Mutations in an Antibody Fv Against a HigA Family Antidote Protein

The target is a bacterial addiction module antidote protein of the HigA family: MVKNGMRPVHPGEILLEEFMKASAPPINANTLAKALEVPANRITAIIKGQRGITGDTAVRLAAFFNTTAEFWMNLQNAYDLCLAQRALPEKIRKHIEEKRGLLVSA

The starting binder is an antibody Fv with a heavy and a light chain: VH: EVQLVQSGAEVKKPGSSVKVSCKASGYTFTLRYLSWVRQAPGQGLEWMGEIDLKYGDTYYAQKFQGRVTITADESTSTAYMELSSLRSEDTAVYYCARGKSLMSPFEYWGQGTLVTVSS VL: NFMLTQPHSVSESPGKTVTISCTRSSGDILSYKVQWYQQRPGSAPTTVIYRNSNRPSGVPDRFSGSIDSSSNSASLTISGLKTEDEADYYCQSGQLLEAVVVFGGGTKLTVL

Here is the predicted structure of the unmutated complex.
Amino acid sequence: MVKNGMRPVHPGEILLEEFMKASAPPINANTLAKALEVPANRITAIIKGQRGITGDTAVRLAAFFNTTAEFWMNLQNAYDLCLAQRALPEKIRKHIEEKRGLLVSA
Amino acid sequence: EVQLVQSGAEVKKPGSSVKVSCKASGYTFTLRYLSWVRQAPGQGLEWMGEIDLKYGDTYYAQKFQGRVTITADESTSTAYMELSSLRSEDTAVYYCARGKSLMSPFEYWGQGTLVTVSS
Amino acid sequence: NFMLTQPHSVSESPGKTVTISCTRSSGDILSYKVQWYQQRPGSAPTTVIYRNSNRPSGVPDRFSGSIDSSSNSASLTISGLKTEDEADYYCQSGQLLEAVVVFGGGTKLTVL
């Protein structure tokens, strides 16, 4: 499993740093939104980390940047799990595991 | 022009550690990632790990986890790779490399540092 | 983790065309992008192709890169072979989820 010690990386950061800025010439949010036929505020919210990538956005990004849609959804999934794992207190995780031992047999 | 200059060759005994430096010069503002790659004599390239110079996060190949430490000092524009518990199999040329993105990470390479591990 | 598999060696005559393959074992090679490096003996590697098909400034246009999504592979094609092209060639790709960078095993190109 992915090791802890890394900061959670929002898929919007990957979109901005590895695709938009890495293009020649670089692509700004307004240009991308127009190309994807979505409102500009959708792209700006994603790259600021305020909005996640949905399936609709993933298929549009895949078409434009010549990736799979799964690539984008996997980035979103990894981010969501990283945040959830960091937010779950160890005491609660252990209590849940104890309830499994009491309620669920192998 | 961006240049990466590494420290000189080293001869080490088994069980010791080595620390190789990599000093950057030129315009490096956009070269966010720095990696260490080694090559044993007659062998291929092997990625050891990297540091994200913007956030300080480090990532290590599983093979080197626990033995390698990558650090950077922004004030001197110098990065370091320390490899501990050296064995003869660690004899190699060690390269530093920098790039602006994770998906094209090795835009500039250092000249290489030969580390020889022998008794 | 994933692997990148290259042929161990290839050879071809001056003036001819050679193709070096690079197959990724898991995860789509298209999305994670492929770099190609040339390494002459005693020298650091240099980039000949980045992000699947782009040539850095100074790299001759007889070097080209391509992706075959159906076989999950990349190819480096060198046309008009010259004796100076004799070198080791490495493909490289990564995986963002685990911050893993992988090199292929390398291909020794001999120009006879």
């Amino acid at each position: 499993m992915v090791k802890n010690g890394m900061r959670p990386v929002h898929p919007g950061e990957i979109l901005l740093e590895e695709f938009m800025k890495a293009s020649a010439p670089p692509i700004n949010a307004n240009t991308l939104a127009k190309a994807l036929e979505v409102p500009a505020n959708r792209i700006t919210a994603i790259i600021k980390g305020q909005r996640g990538i949905t399936g609709d956005t993933a298929v549009r990004l895949a078409a434009f940047f010549n990736t799979t849609a799964e690539f984008w959804m996997n980035l979103q999934n990894a981010y969501d799990l990283c945040l959830a794992q960091r937010a779950l207190p160890e005491k609660i995780r252990k209590h849940i595991e104890e309830k499994r031992g009491l309620l669920v047999s192998a | 022009e961006v240049q990466l200059v590494q420290s000189g060759a080293e001869v080490k005994k088994p069980g010791s550690s080595v620390k190789v430096s990599c000093k950057a010069s030129g315009y490096t503002f956009t070269l966010r990632y720095l990696s260490w790659v080694r090559q044993a004599p007659g062998q291929g390239l092997e990625w050891m790990g990297e540091i994200d110079l913007k956030y300080g996060d480090t990532y290590y190949a599983q093979k080197f986890q626990g033995r390698v430490t990558i650090t950077a000092d922004e004030s001197t524009s110098t990065a370091y790779m320390e490899l501990s518990s050296l064995r003869s199999e660690d004899t190699a040329v060690y390269y530093c490399a920098r790039g602006k993105s994770l998906m094209s990470p090795f835009e500039y390479w250092g000249q290489g540092t030969l580390v020889t591990v022998s008794s | 983790n994933f692997m990148l598999t290259q042929p161990h060696s290839v050879s071809e005559s001056p003036g001819k065309t050679v193709t070096i393959s690079c197959t990724r074992s898991s995860g789509d090679i298209l999305s994670y992008k492929v770099q190609w490096y040339q390494q002459r003996p005693g020298s650091a590697p240099t980039t000949v192709i980045y992000r699947n098909s782009n040539r850095p400034s100074g790299v001759p246009d007889r070097f080209s890169g391509s992706i075959d999504s159906s076989s999950n592979s990349a190819s480096l094609t060198i046309s008009g072979l010259k004796t100076e092209d004799e070198a080791d060639y490495y493909c490289q790709s990564g995986q963002l989820l685990e911050a893993v960078v992988v090199f292929g095993g390398g291909t020794k190109l001999t120009v006879l």

The site on the target combines an acidic helical stretch (Glu13, Glu17, Glu18) with a nonpolar surface (Ile14, Phe19, Phe71, Leu75, Ala78). Target loops contribute Arg7 and the run from Asn66 to Thr68. Numbering is sequential along each chain and follows no antibody scheme. Every structure and every effect on binding described here comes from computation, not experiment. Each trial is compared with the reference, the best design so far, which is initially the starting Fv.

1. Heavy Tyr55, in CDR-H2, rests against target Arg7. Would swapping the reference for the heavy Y55H variant improve predicted binding? Result: No, it is a lateral change. The histidine still lies against target Arg7 and adds a hydrogen bond to it, but this apparently offers no net advantage over tyrosine. The reference stays.

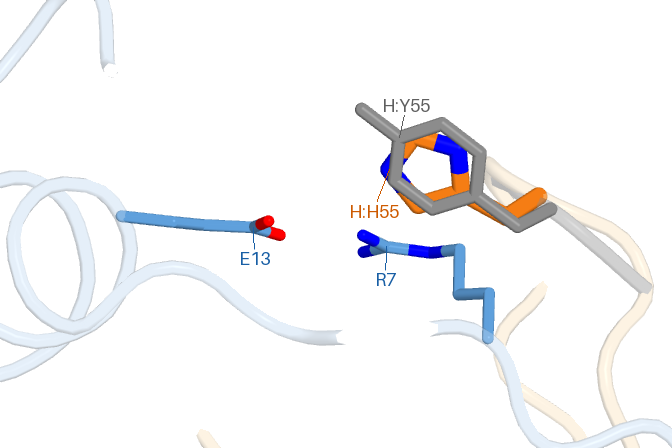
Heavy Y55H is shown with target Arg7 and Glu13, with the old side chain in gray, the new one in orange and target residues in blue. Dashes in these pictures mark polar contacts in a single prediction; the text counts only contacts that most of the models share.

2. Heavy Met103, in CDR-H3, nestles among target Glu18, Phe19 and Phe71, and its backbone hydrogen-bonds to that glutamate. Does heavy M103H push predicted affinity up or down? Result: Down, by a wide margin. The backbone bond survives, but the histidine packs only against target Phe19. A rigid, polar ring probably fits this largely nonpolar spot less well than flexible methionine.

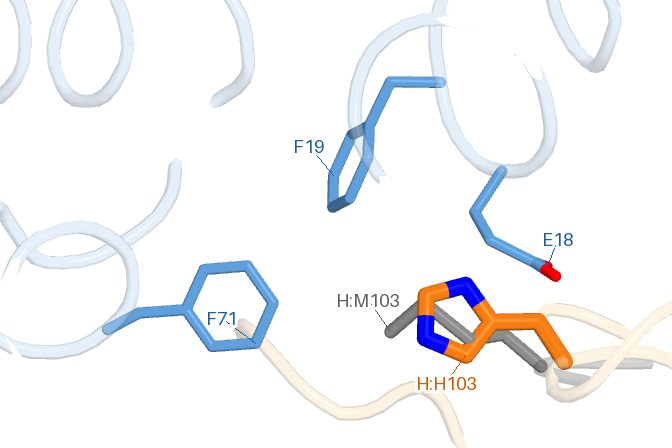
Heavy M103H is shown with target Glu18, Phe19 and Phe71.

3. Light Leu30, in CDR-L1, touches target Asn66, while heavy Met103 sits against target Glu18, Phe19 and Phe71. Does heavy M103H/light L30N hurt or help modelled binding? Result: It hurts badly. The variant cannot be placed reliably on the target, so its contacts are unknown. The heavy mutation is very costly alone and may account for the loss, leaving the effect of light L30N unclear.

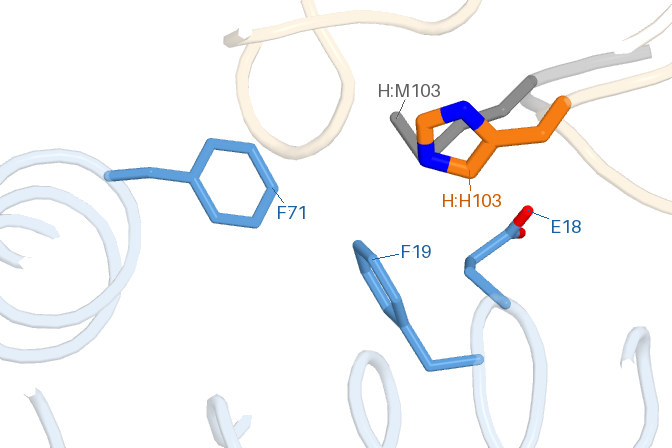
Heavy M103H is shown near target Glu18, Phe19 and Phe71, with the variant superimposed on the reference pose.

4. Heavy Tyr59, in CDR-H2, leans on target Met6. Is the Fv expected to bind better or worse after heavy Y59V? Result: Neither, it should be similar. The valine touches target Val2, Asn4 and Met6, and heavy Asp57 also reaches that methionine. Extra contact with the target's N-terminal segment seems to be worth little, and the tyrosine stays.

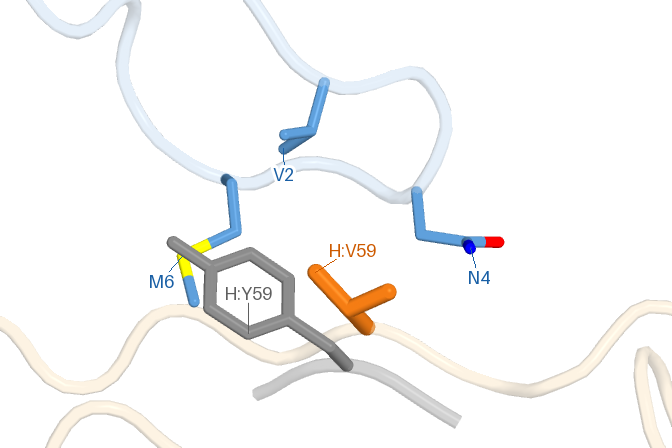
Heavy Y59V is shown with target Val2, Asn4 and Met6.

5. Light Ser31, in CDR-L1, contacts target Thr67 and Phe71 and hydrogen-bonds to the backbone of target Thr68. What is the call on light S31D: keep, cut or indifferent? Result: Keep; predicted binding improves. Aspartate retains the backbone bond and the contact with target Phe71, and also bonds to the side chain of target Thr68. A short carboxylate that holds both parts of the threonine is the likely benefit, although some packing on target Arg7, Asn66 and Thr67 is lost. This variant becomes the reference.

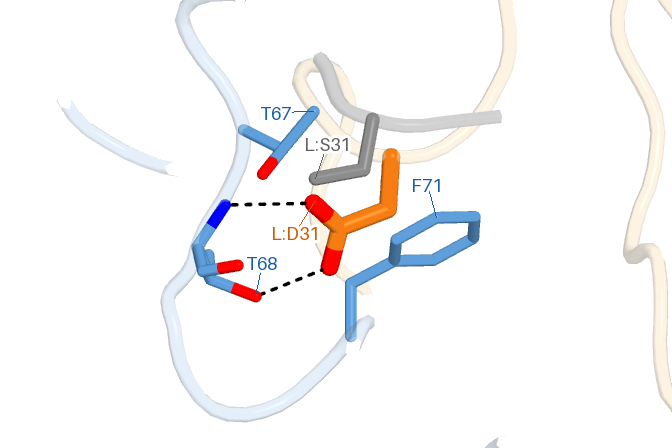
Light S31D is shown with target Thr67, Thr68 and Phe71.

6. Heavy Y55T replaces the ring lying against target Arg7 with a small polar side chain. Does computed binding go down? Result: No, it stays level. The threonine makes no lasting contact, and the pose shifts. Target Arg7 loses its salt bridge to heavy Asp57 but gains one to heavy Glu50, along with packing from heavy Tyr59, so neighbors may be compensating. The reference is unchanged.

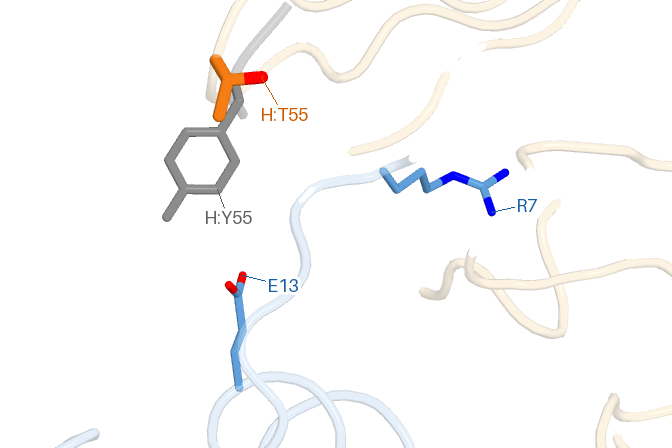
Heavy Y55T is shown with target Arg7 and Glu13.

7. Heavy Asp57 forms a salt bridge with target Arg7, and light Asp31 bonds to target Thr68 and touches target Phe71. Would heavy D57L/light D31E improve on the reference? Result: No, a large setback is predicted. In a shifted pose, the leucine merely rests on target Arg7, and the glutamate keeps only target Phe71. Losing polar interactions at both places probably explains it, though this trial cannot divide the blame.

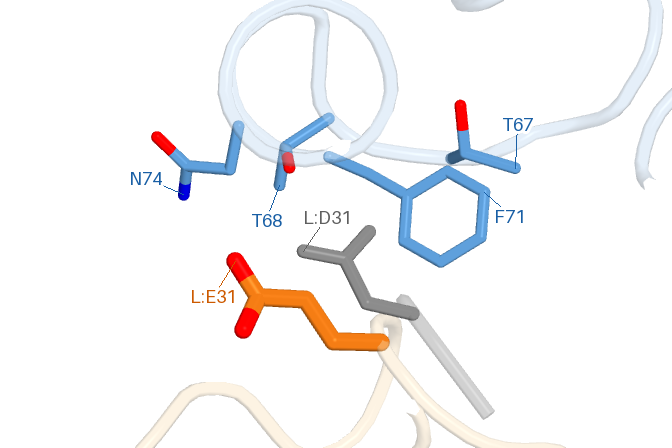
Light D31E is shown with target Thr67, Thr68, Phe71 and Asn74.

8. Heavy Tyr33, in CDR-H1, only grazes target Glu18. Which way does heavy Y33D move predicted affinity? Result: Down. The aspartate finds no stable partner on the target, the pose moves, and heavy Arg32 loses its salt bridge with target Glu13. A negative charge may be unwelcome so near the acidic helix, or the tyrosine may support the surrounding loops.

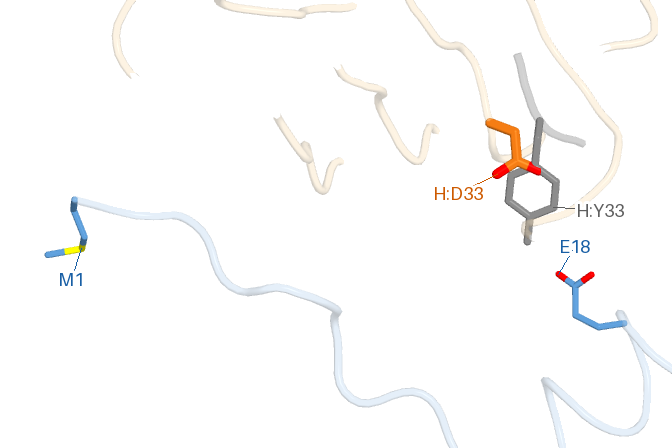
Heavy Y33D is shown with target Met1 and Glu18.

9. Heavy Ser101, in CDR-H3, hydrogen-bonds to target Glu18. Does heavy S101W hurt or help? Result: It hurts predicted binding. Tryptophan lies against target Glu17 and Glu18 but gives up the hydrogen bond. Gains elsewhere, including a salt bridge from light Arg51 to target Glu18, do not make up the difference. A small hydroxyl probably suits this carboxylate better than a bulky ring.

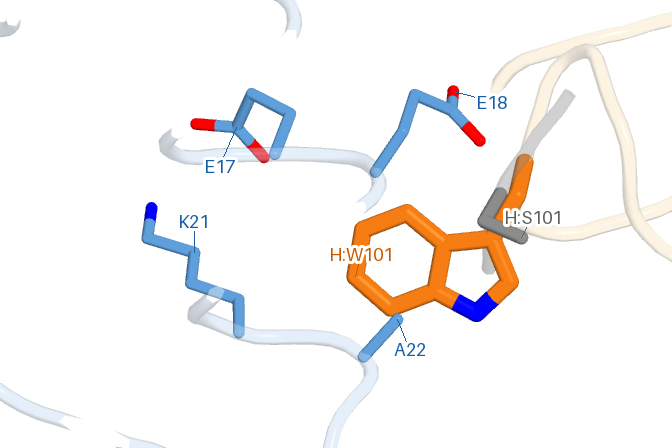
Heavy S101W is shown with target Glu17, Glu18, Lys21 and Ala22.

10. Light Ala99, in CDR-L3, has no consistent contact with the target. Would modelled binding be better or worse after light A99I? Result: Neither, it should be much the same. Isoleucine also fails to engage the target, which likely explains why the added bulk matters little. A salt bridge appears between heavy Asp52 and target Arg7 without evident benefit, and the alanine stays.

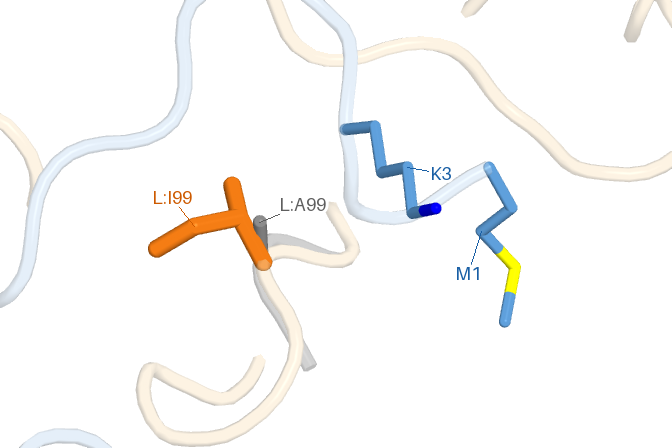
Light A99I is shown with target Met1 and Lys3.

11. Heavy Ser101 bonds to target Glu18, while light Arg51, in CDR-L2, bonds to that residue's backbone and touches target Ala22. Is heavy S101Y/light R51Q one to keep, cut or regard with indifference? Result: Cut; predicted binding worsens. The tyrosine packs against target Glu18 and Ala22, which the glutamine only brushes. Both hydrogen bonds disappear, and heavy Met103 loses its backbone bond to target Glu18 and its contact with target Phe19. The disrupted network around the glutamate is the probable cause, but neither mutation is tested alone.

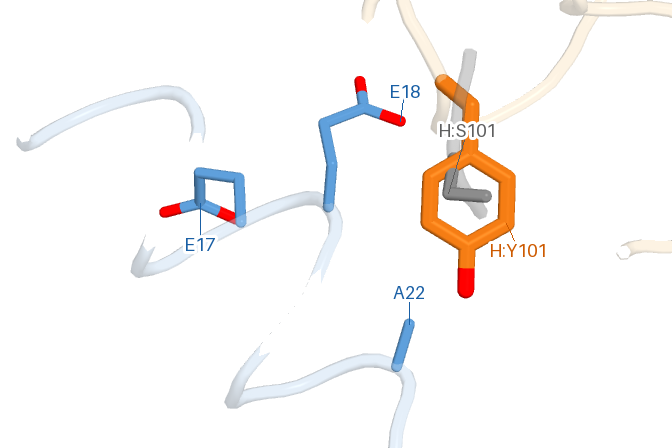
Heavy S101Y is shown with target Glu17, Glu18 and Ala22.

12. Light Asp31 holds both the backbone and the side chain of target Thr68. After light D31E alone, does predicted binding fall? Result: Yes, it falls. Glutamate keeps the side-chain bond and still touches target Phe71, but the backbone bond goes, the pose shifts, and light Asp28 leaves target Thr68. Since the charge is unchanged, the extra length is the likely problem. The loss is milder than in trial 7, suggesting that heavy D57L adds its own cost there.

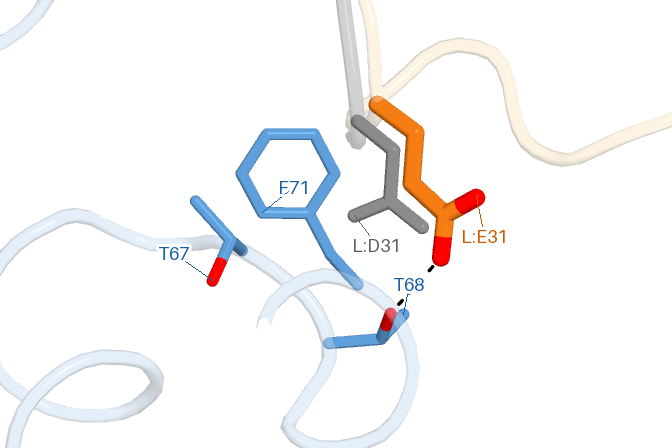
Light D31E is shown with target Thr67, Thr68 and Phe71.

13. In the reference, light Leu97 of CDR-L3 touches target Asn74 and Leu75 and shares a backbone hydrogen bond with target Met1. Would switching to light L97P improve the design? Result: Yes, an improvement is predicted. Proline gives up that bond and settles against target Leu75 and Ala78 in a shifted pose. Heavy Asp52 gains a salt bridge with target Arg7, while light Leu96 leaves target Phe71. The compact ring may suit this nonpolar helix face and stiffen the loop. This variant becomes the reference.

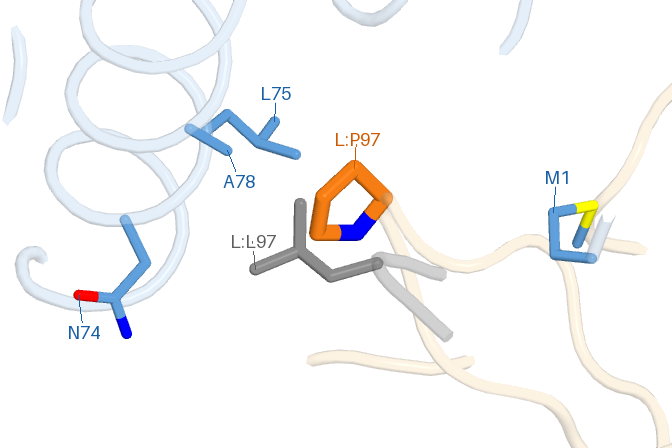
Light L97P is shown with target Met1, Asn74, Leu75 and Ala78.

14. Light Arg51 bonds to the backbone of target Glu18, and light Leu96 sits against target Ile14. Does light R51H/L96R send computed affinity up or down? Result: Sharply down. The histidine scarcely reaches target Ala22, and the new arginine only skims target Ile14, Phe71 and Leu75. A lost hydrogen bond and a charge facing a nonpolar patch are both plausible causes, and their shares cannot be separated.

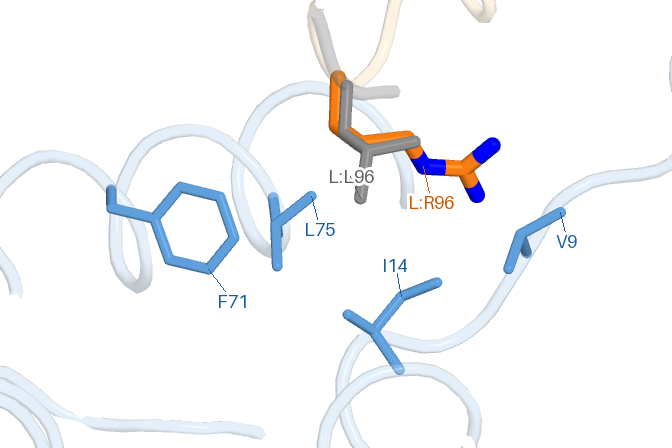
Light L96R is shown with target Val9, Ile14, Phe71 and Leu75.

15. Heavy Tyr55 still lies against target Arg7. Does heavy Y55N hurt or help predicted binding? Result: Neither. Asparagine makes only glancing contact with target Lys3 and Arg7, and the salt bridge from heavy Asp52 to that arginine is lost. With histidine and threonine also tolerated, the tyrosine ring seems dispensable, though the reference retains it.

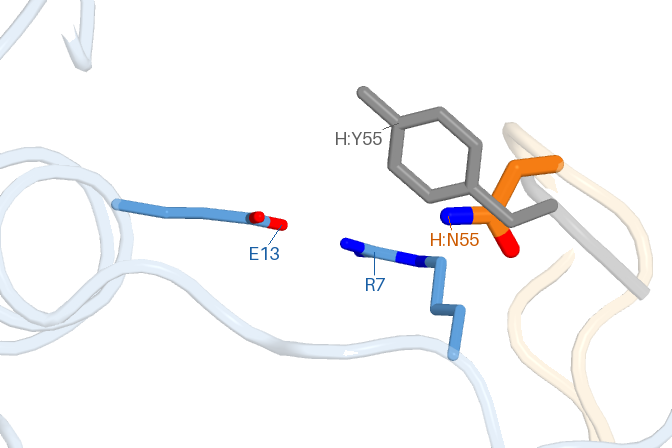
Heavy Y55N is shown with target Arg7 and Glu13.

16. Heavy Gly99, in CDR-H3, makes no sustained target contact, and light Leu30 now only brushes target Asn66 and Thr67. Is the Fv predicted to bind better or worse after heavy G99K/light L30R? Result: Better. The arginine packs against target Asn66, while the lysine has no steady partner on the target. Heavy Leu102 gains packing on target Glu18, and heavy Met103 loses target Phe71. Arginine may suit the polar loop, and added positive charge may complement the acidic helix, but neither mutation can be credited alone. Both enter the reference.

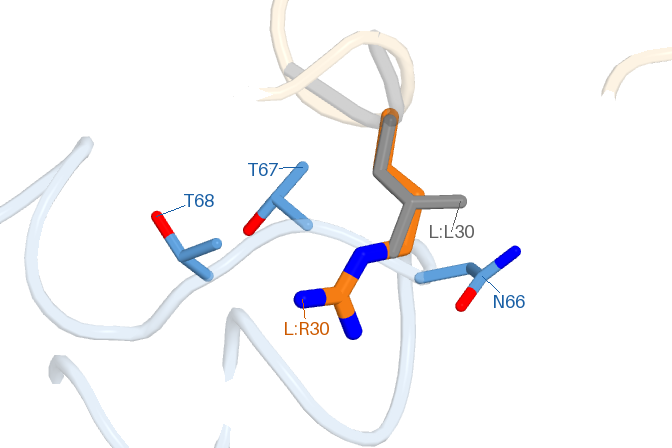
Light L30R is shown with target Asn66, Thr67 and Thr68.

17. Heavy Leu102 touches target Glu18 and bonds to it through its own backbone. What is the verdict on heavy L102R: keep, cut or indifferent? Result: Indifferent; predicted binding is flat. Arginine preserves both interactions, reaches target Ile14 and forms a salt bridge with target Glu13. It also comes close to target Arg7, where repulsion may cancel the gain. The leucine stays.

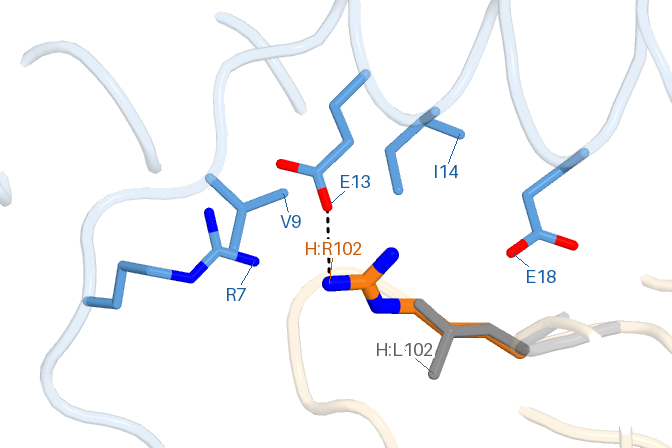
Heavy L102R is shown with target Arg7, Val9, Glu13, Ile14 and Glu18.

The best design of the series is the trial 16 variant, which carries heavy G99K and light L30R/S31D/L97P. Its interface is modelled with confidence, and it is predicted to bind far better than the start.

Its sequence is: VH: EVQLVQSGAEVKKPGSSVKVSCKASGYTFTLRYLSWVRQAPGQGLEWMGEIDLKYGDTYYAQKFQGRVTITADESTSTAYMELSSLRSEDTAVYYCARKKSLMSPFEYWGQGTLVTVSS VL: NFMLTQPHSVSESPGKTVTISCTRSSGDIRDYKVQWYQQRPGSAPTTVIYRNSNRPSGVPDRFSGSIDSSSNSASLTISGLKTEDEADYYCQSGQLPEAVVVFGGGTKLTVL

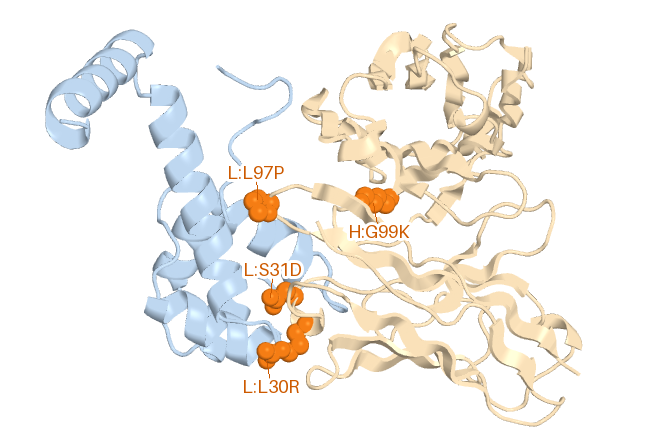
The whole final complex is shown with the target in pale blue, the binder in pale orange and the side chains that differ from the start as orange spheres.

The predictions favor a binder that surrounds target Glu18 with hydrogen bonds, using a small hydroxyl at heavy 101, the backbone of heavy 102 and 103, and arginine at light 51. On the nonpolar surface they favor flexible methionine at heavy 103 against target Phe19, leucine at light 96 against target Ile14, and proline at light 97 against target Leu75 and Ala78. At target Thr68, aspartate at light 31 is preferred to both serine and the longer glutamate. Lysine at heavy 99 and arginine at light 30 are supported only as a pair.

The favored design also offers heavy Asp52 and Asp57 to target Arg7, and heavy Arg32 to target Glu13. Heavy 55, 59 and 102 and light 99 tolerate the replacements tried. The predictions argue against histidine at heavy 103, bulky rings at heavy 101 and aspartate at heavy 33. Less directly, through paired mutations, they also discourage placing a charge at light 96 or removing the acid at heavy 57 or the arginine at light 51.